# A nanobody against a helix-turn-helix domain

A surface that mixes charged and oily side chains poses a chemical problem: a binder must cover the hydrocarbon without leaving charges stripped of water and unpaired. Our target, a helix-turn-helix type 11 domain-containing protein from Thermoprotei, has such a surface, with isoleucine and valine set among lysines and glutamates. All structures and binding effects here are computed estimates that only experiments could confirm.

Target sequence: MSERKTAKEIILEVLKKEKRPLSPKEIQKITGLNYNTIRGRLQDLKKAGLVVRTEKGWLYKEYAK

Starting nanobody: QVQLQESGGGLVQAGGSLRLSCAASGGSDRVYVMAWFRQAPGKAREFAAGISSFFGRIDYEDSVKGRFTISRDNAKNTMYLQMNSLKPEDTAVYYCAATTRIIIGRGDSESDYAYWGKGTQVTVSS

Predicted starting complex, target first:
Amino acid sequence: MSERKTAKEIILEVLKKEKRPLSPKEIQKITGLNYNTIRGRLQDLKKAGLVVRTEKGWLYKEYAK
Amino acid sequence: QVQLQESGGGLVQAGGSLRLSCAASGGSDRVYVMAWFRQAPGKAREFAAGISSFFGRIDYEDSVKGRFTISRDNAKNTMYLQMNSLKPEDTAVYYCAATTRIIIGRGDSESDYAYWGKGTQVTVSS
């Protein structure tokens, strides 16, 4: 059947695919996830070194050079 | 708004093959999921196959597994359905569906998709 993905995995994949900074609201529009869940998971991803916060939104770290 | 245009339908003998295409245009180039639904005469429209750019997932309805192959060319924003070993019961209008949101499950519900094509007729004669 289908694989189950965590909110953290979903958010990271969206950032990888979009290849541009996204706000939490933009991530919500794409994913349907709860807004506060998105904000919490973005902080977790930042702590893990996978994303960065920029002036224009959140970005997958490998695109931030 | 995403606009979808199907092509490739037609009349074919049982056992034959057809390839359907669905070109997406006019909206965000980030369409996450595309799918084919079909509606046989007198029946509800039902899921046939879906393809997601999210984690590379592909899903088929059981009745078409092994005979139909879905694929997508992201550079052309075009989805294809290769239909082999066609049977008279495959006769239907085939609809392209798309969404700019991700789908957690199989994506086999009409409500998963915001954008729809007009459909292309496939007729399989015995």

Numbering is sequential along each chain and follows no antibody scheme. The site comprises the target's helical residues I10, E13, V14, K17, E18, K29, I30 and T31, and its loop residues M1, S2, E3, K5 and G32.

In the binder's CDR1, R30 forms a salt bridge with target E18 and a hydrogen bond to the backbone of target K17. Y32 lies against target K17 and I30 and hydrogen-bonds to E18. In CDR2, the S53 backbone bonds to target K17, F54 covers target I10 and E13, and F55 touches target K5 and E13. In CDR3, I102 meets target I10 and T31 and shares a main-chain hydrogen bond with target I30.

Each mutant is compared with the template, meaning the best design so far. Replacements are always in the binder.

## CDR2 and its neighboring loops

In the R30P/F55S mutant, the predicted hold on the target is far weaker. Proline cannot reproduce the arginine's bonds to target K17 and E18, and serine offers little surface to target K5 and E13. No reliable complex emerges, and either loss could be responsible.

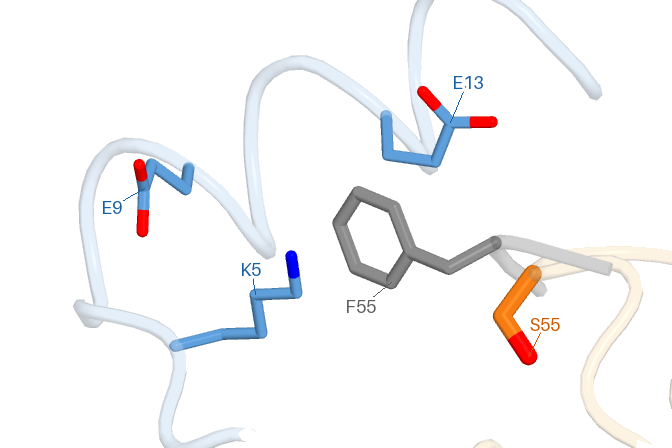
F55S overlaid on the template's pose near target K5, E9 and E13, with the old side chain gray, the new one orange and target residues blue. These views use one predicted model apiece and draw its polar contacts as dashes; the text follows the consensus of the predictions, so the two can differ.

F55Y/R57D is expected to lower affinity sharply. Tyrosine adds a hydroxyl to the ring that meets target K5 and E13, while position 57, without a stable contact in this template, reverses its charge. The mutant's placement is uncertain, so we cannot say which matters.

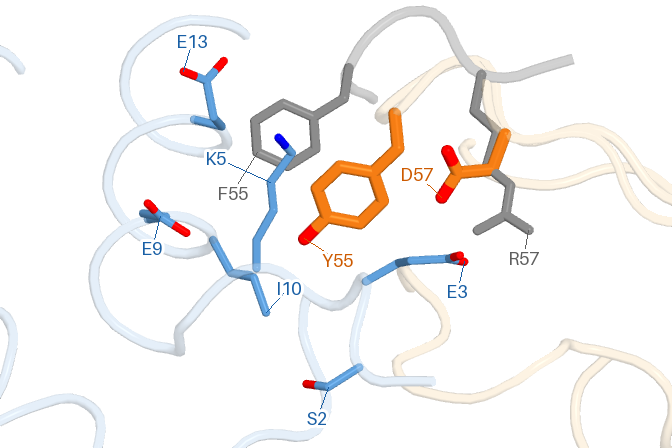
F55Y/R57D with target S2, E3, K5, E9, I10 and E13.

For the binder carrying R30E/F54L/I104T, the computed association is strongly disfavored, with no dependable pose. Glutamate puts a negative charge where arginine paired with target E18, inviting repulsion. Leucine also removes the ring over target I10 and E13, and threonine alters a residue that only grazes target I10.

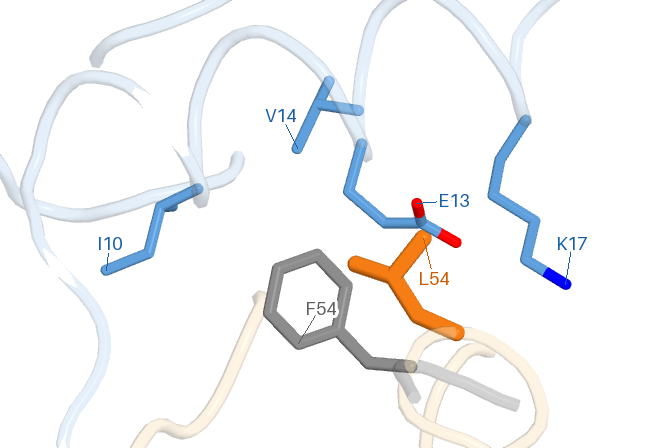
F54L superimposed on the template's pose, with target I10, E13, V14 and K17.

Taken on its own, G56D appears to favor binding in the prediction. Neither glycine nor aspartate makes a lasting contact, but binder F54 now reaches target V14, while F55 lets go of target E13. Perhaps the less flexible residue settles the loop differently. G56D joins the template.

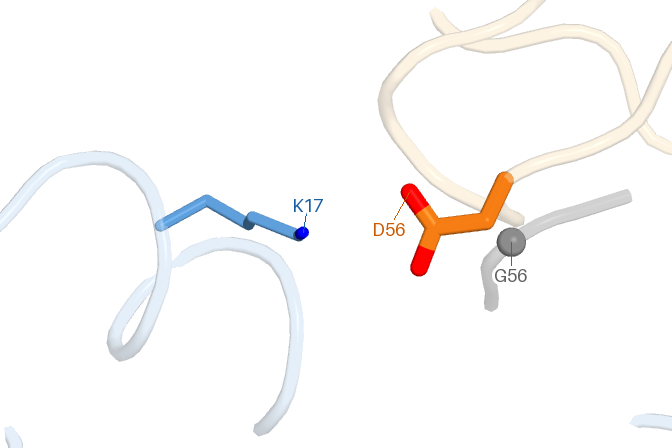
G56D and target K17.

Once R30K/F55L/R101G is introduced, the binder is predicted to bind much more loosely and has no well-defined position. Lysine shortens the side chain that bonded to the target K17 backbone, leucine replaces the ring on target K5, and glycine deletes the side chain against target I30. Their separate costs are unknown.

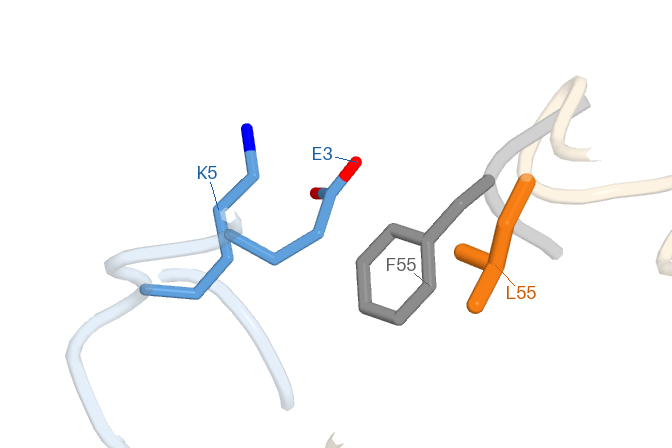
F55L laid over the template's pose, beside target E3 and K5.

## CDR1 and the opposite edge of the site

In the D29K/R30L/V31I mutant, the modelled hold on the target is stronger. L30 trades the arginine's hydrogen bond for nonpolar contact with target K17 and E18, and binder Y32 regains contact with K17. Lysine and glutamate have hydrocarbon stems beneath their charged tips, which plausibly suit leucine. Positions 29 and 31 stay out of steady contact, although they may contribute indirectly. All three replacements are carried forward.

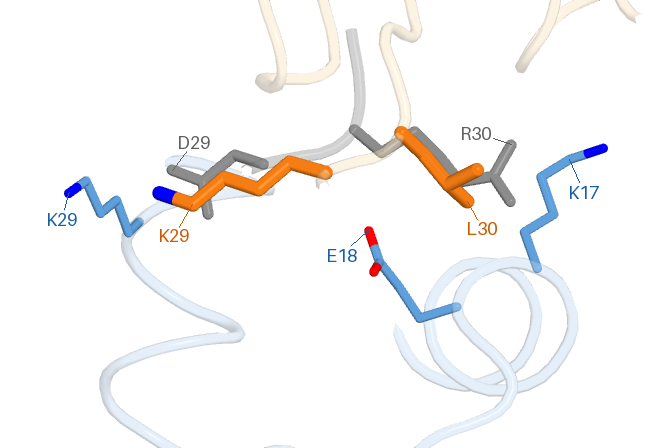
R30L and D29K with target K17, E18 and K29.

Y32F/R57Y/R101F is expected to reduce affinity greatly, and no trustworthy pose is found. Each replacement removes a polar group that has a partner in the current template: Y32 bonds to target E18, R57 forms a salt bridge with target E3, and R101 bonds to the target K29 backbone. Added ring surface seemingly cannot compensate.

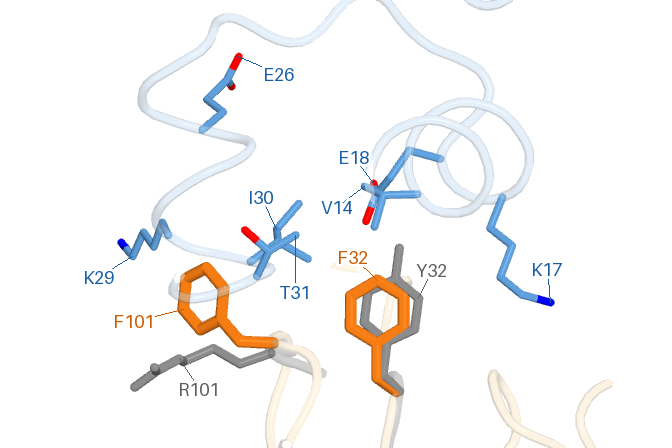
Y32F and R101F on the template's pose, with target V14, K17, E18, E26, K29, I30 and T31.

For the binder carrying D56R/I104V, the predicted association is disfavored relative to the template. Position 56 has no steady partner with either charge. The smaller V104 brushes target S2, whereas isoleucine brushed target E3 and I10. Such marginal contacts do not explain the decline.

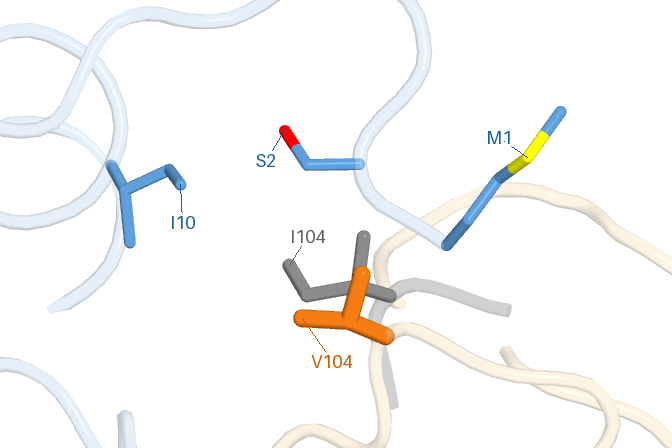
I104V with target M1, S2 and I10.

## CDR3, CDR1 and the target's K17 to T31 stretch

Taken together, L30K/I102N appears strongly unfavorable in the calculation, which leaves the complex unresolved. Lysine brings a positive charge beside target K17, where leucine lay. Asparagine could in principle keep the main-chain bond to target I30, but it substitutes a polar amide for the hydrocarbon against target T31.

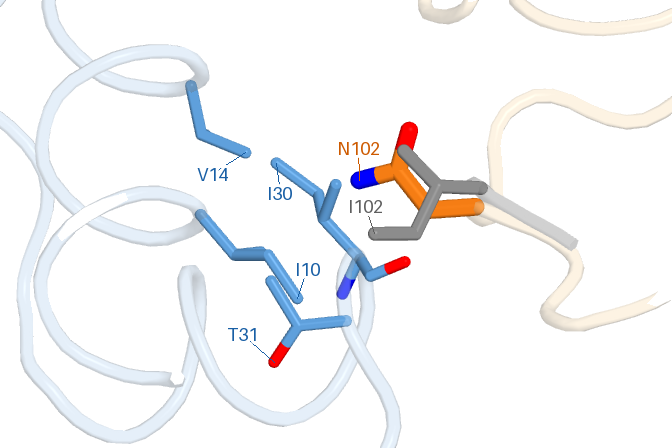
I102N overlaid on the template's pose, with target I10, V14, I30 and T31.

Once L30P/Y32R/R101Y is in place, the binder is expected to bind far more loosely. Proline constrains CDR1 at its contact with target K17 and E18, arginine replaces the ring spanning target K17 and I30, and tyrosine displaces the group bonded to target K29. Without a credible pose, these remain candidate causes.

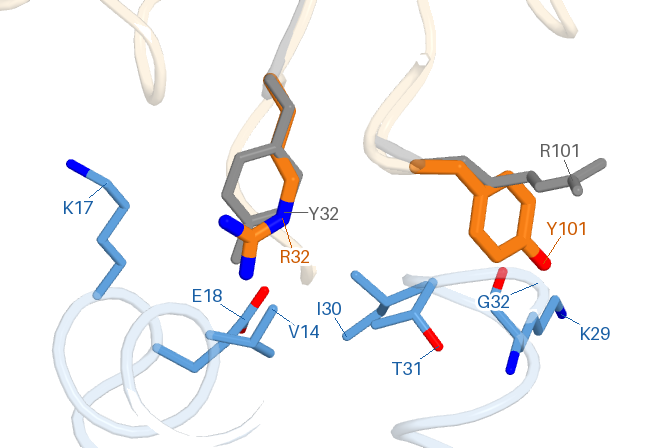
Y32R and R101Y on the template's pose, with target V14, K17, E18, K29, I30, T31 and G32.

## The binder's loops near the target's N-terminus

In the F55I mutant, the computed hold on the target is weaker. Phenylalanine touches target S2 and K5 in this template, while isoleucine keeps only K5. Both are hydrophobic, so this single replacement suggests that the ring's reach or flat shape matters.

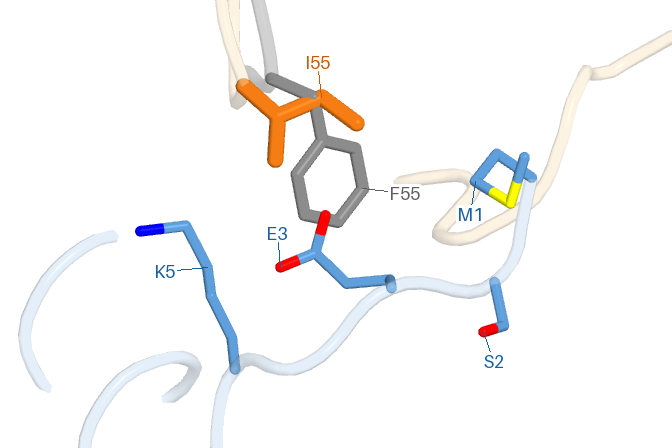
F55I with target M1, S2, E3 and K5.

R57P is expected to lower affinity substantially. The salt bridge to target E3 disappears, and proline finds no partner. Other contacts shift too: binder F55 picks up target I10, F54 loses it, and Y32 loses target K17. Both the missing charge and a constrained CDR2 backbone may contribute.

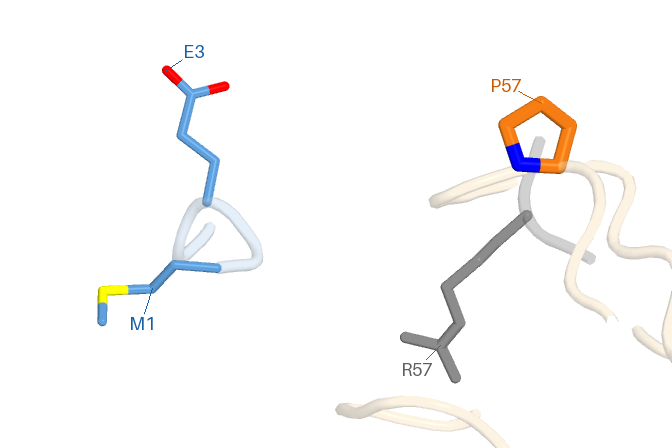
R57P with target M1 and E3.

For the binder carrying S52D/G107L, the predicted association is favored over the template. Neither position touches the target consistently, before or after, so contacts offer no explanation. An effect on the shape of CDR2 or CDR3 is conceivable. Both replacements enter the template.

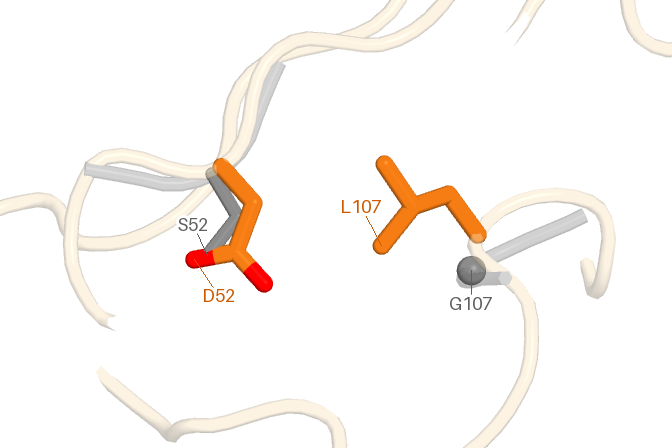
S52D and G107L, with no target residue near enough to draw.

## The center of the site and its rim

As a pair, Y32K/F54H appears to disfavor binding heavily in the model. Y32 links target K17, E18 and I30, and F54 now spreads across target I10, E13, V14 and K17. A flexible lysine and a smaller, more polar histidine probably cover this surface poorly, though the mutant cannot be placed reliably.

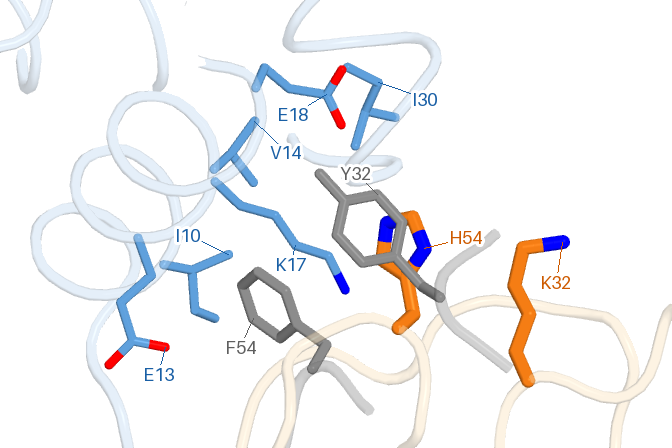
F54H and Y32K with target I10, E13, V14, K17, E18 and I30.

Once Y32D/I102M is introduced, predicted binding is much looser, again without a settled pose. Aspartate removes the ring and brings a negative charge toward target E18, the tyrosine's hydrogen-bond partner. Methionine remains nonpolar but lacks the branched shape that rested on target T31. Its own effect cannot be separated.

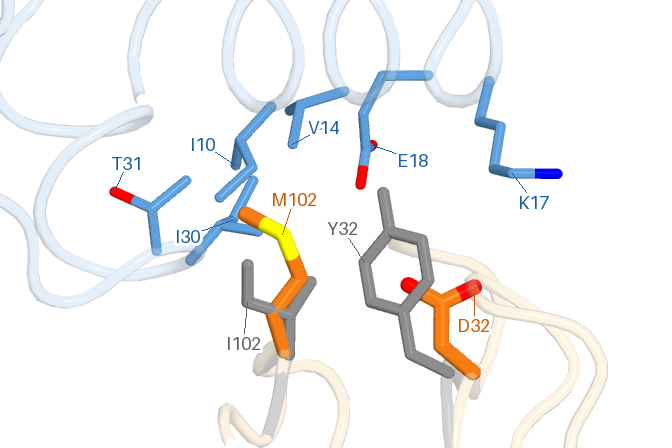
I102M and Y32D superimposed on the template's pose, with target I10, V14, K17, E18, I30 and T31.

In the R101Y mutant, the modelled hold on the target is far weaker. Tyrosine still lies against target K29 and I30, and binder I102 even gains side-chain contact with I30, but the hydrogen bond to the K29 backbone is gone. Arginine is well suited to capping exposed carbonyls at the end of a helix, which may be its role here. Preserved packing does not seem to be enough.

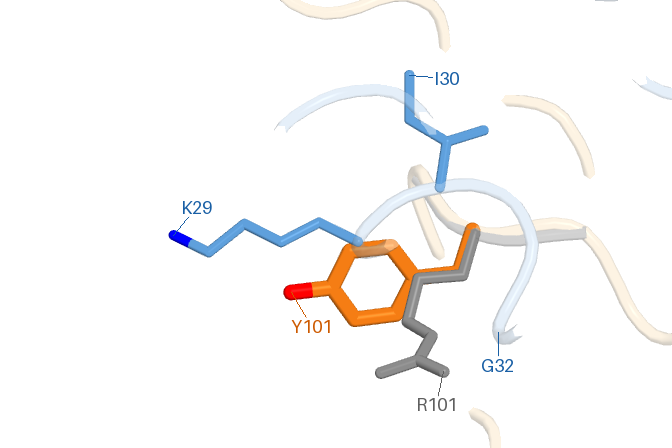
R101Y with target K29, I30 and G32.

L30E is expected to cut affinity steeply, and no convincing complex forms in the model. Leucine rested on target K17 and E18. Glutamate might have paired with the lysine, but repulsion from E18 and the cost of shedding water probably outweigh that possibility.

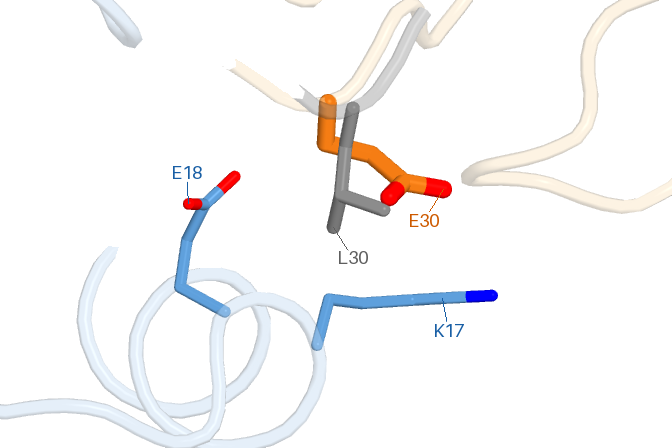
L30E with target K17 and E18.

For the binder carrying L30K/F55D, the computed association is strongly disfavored and the pose is uncertain. On paper, K30 could pair with target E18 and D55 with target K5. Yet both give up nonpolar contact, and K30 would also neighbor target K17. A nearby opposite charge does not guarantee a useful salt bridge.

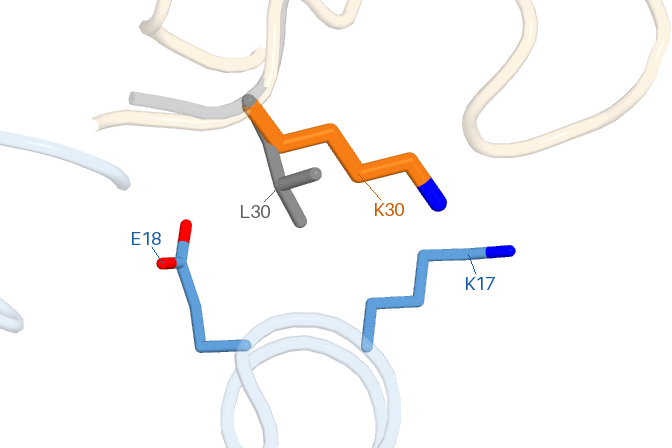
L30K overlaid on the template's pose, with target K17 and E18.

## The interface as a whole

The best design combines D29K/R30L/V31I, S52D/G56D and G107L. It is predicted to bind far better than the starting nanobody, although its modelled interface is only moderately certain.

Final nanobody: QVQLQESGGGLVQAGGSLRLSCAASGGSKLIYVMAWFRQAPGKAREFAAGIDSFFDRIDYEDSVKGRFTISRDNAKNTMYLQMNSLKPEDTAVYYCAATTRIIIGRLDSESDYAYWGKGTQVTVSS

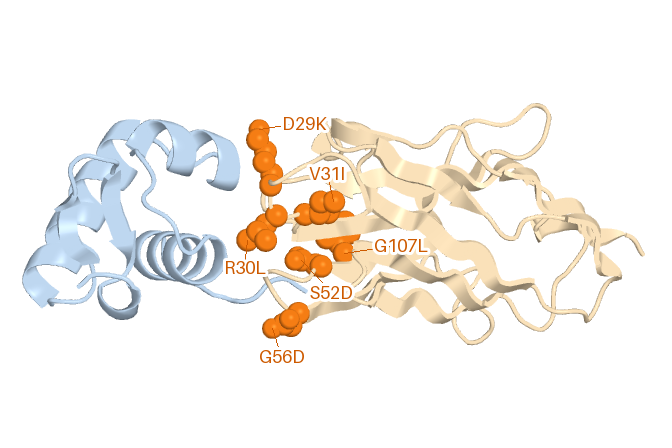
The final complex, with the target pale blue, the binder pale orange and side chains that differ from the start as orange spheres.

The predictions favor nonpolar cover for this charged surface, supported by well-placed hydrogen bonds. Binder F54 spans target I10, E13, V14 and K17, while Y32 covers target K17 and I30 and bonds to E18. I102 rests on target T31 and pairs its backbone with target I30. These three binder positions change only in multiple mutants, so the case for keeping them is indirect.

Single replacements give firmer guidance. Binder position 101 favors arginine, with its bond to the target K29 backbone, over tyrosine. Position 55 favors phenylalanine over isoleucine against target K5, and position 30 favors leucine over glutamate beside target K17 and E18. Position 57 favors arginine over proline, although in the final model R57 lies against target S2, next to a backbone bond from I104, and shows no salt bridge.

Outside the direct contacts, the predictions favor aspartate over glycine at binder position 56 and, as groups, K29/I31 with L30 and D52 with L107. They argue against proline at contacting positions, against trading nonpolar contacts for charges, and against giving up a hydrogen bond merely to add a ring.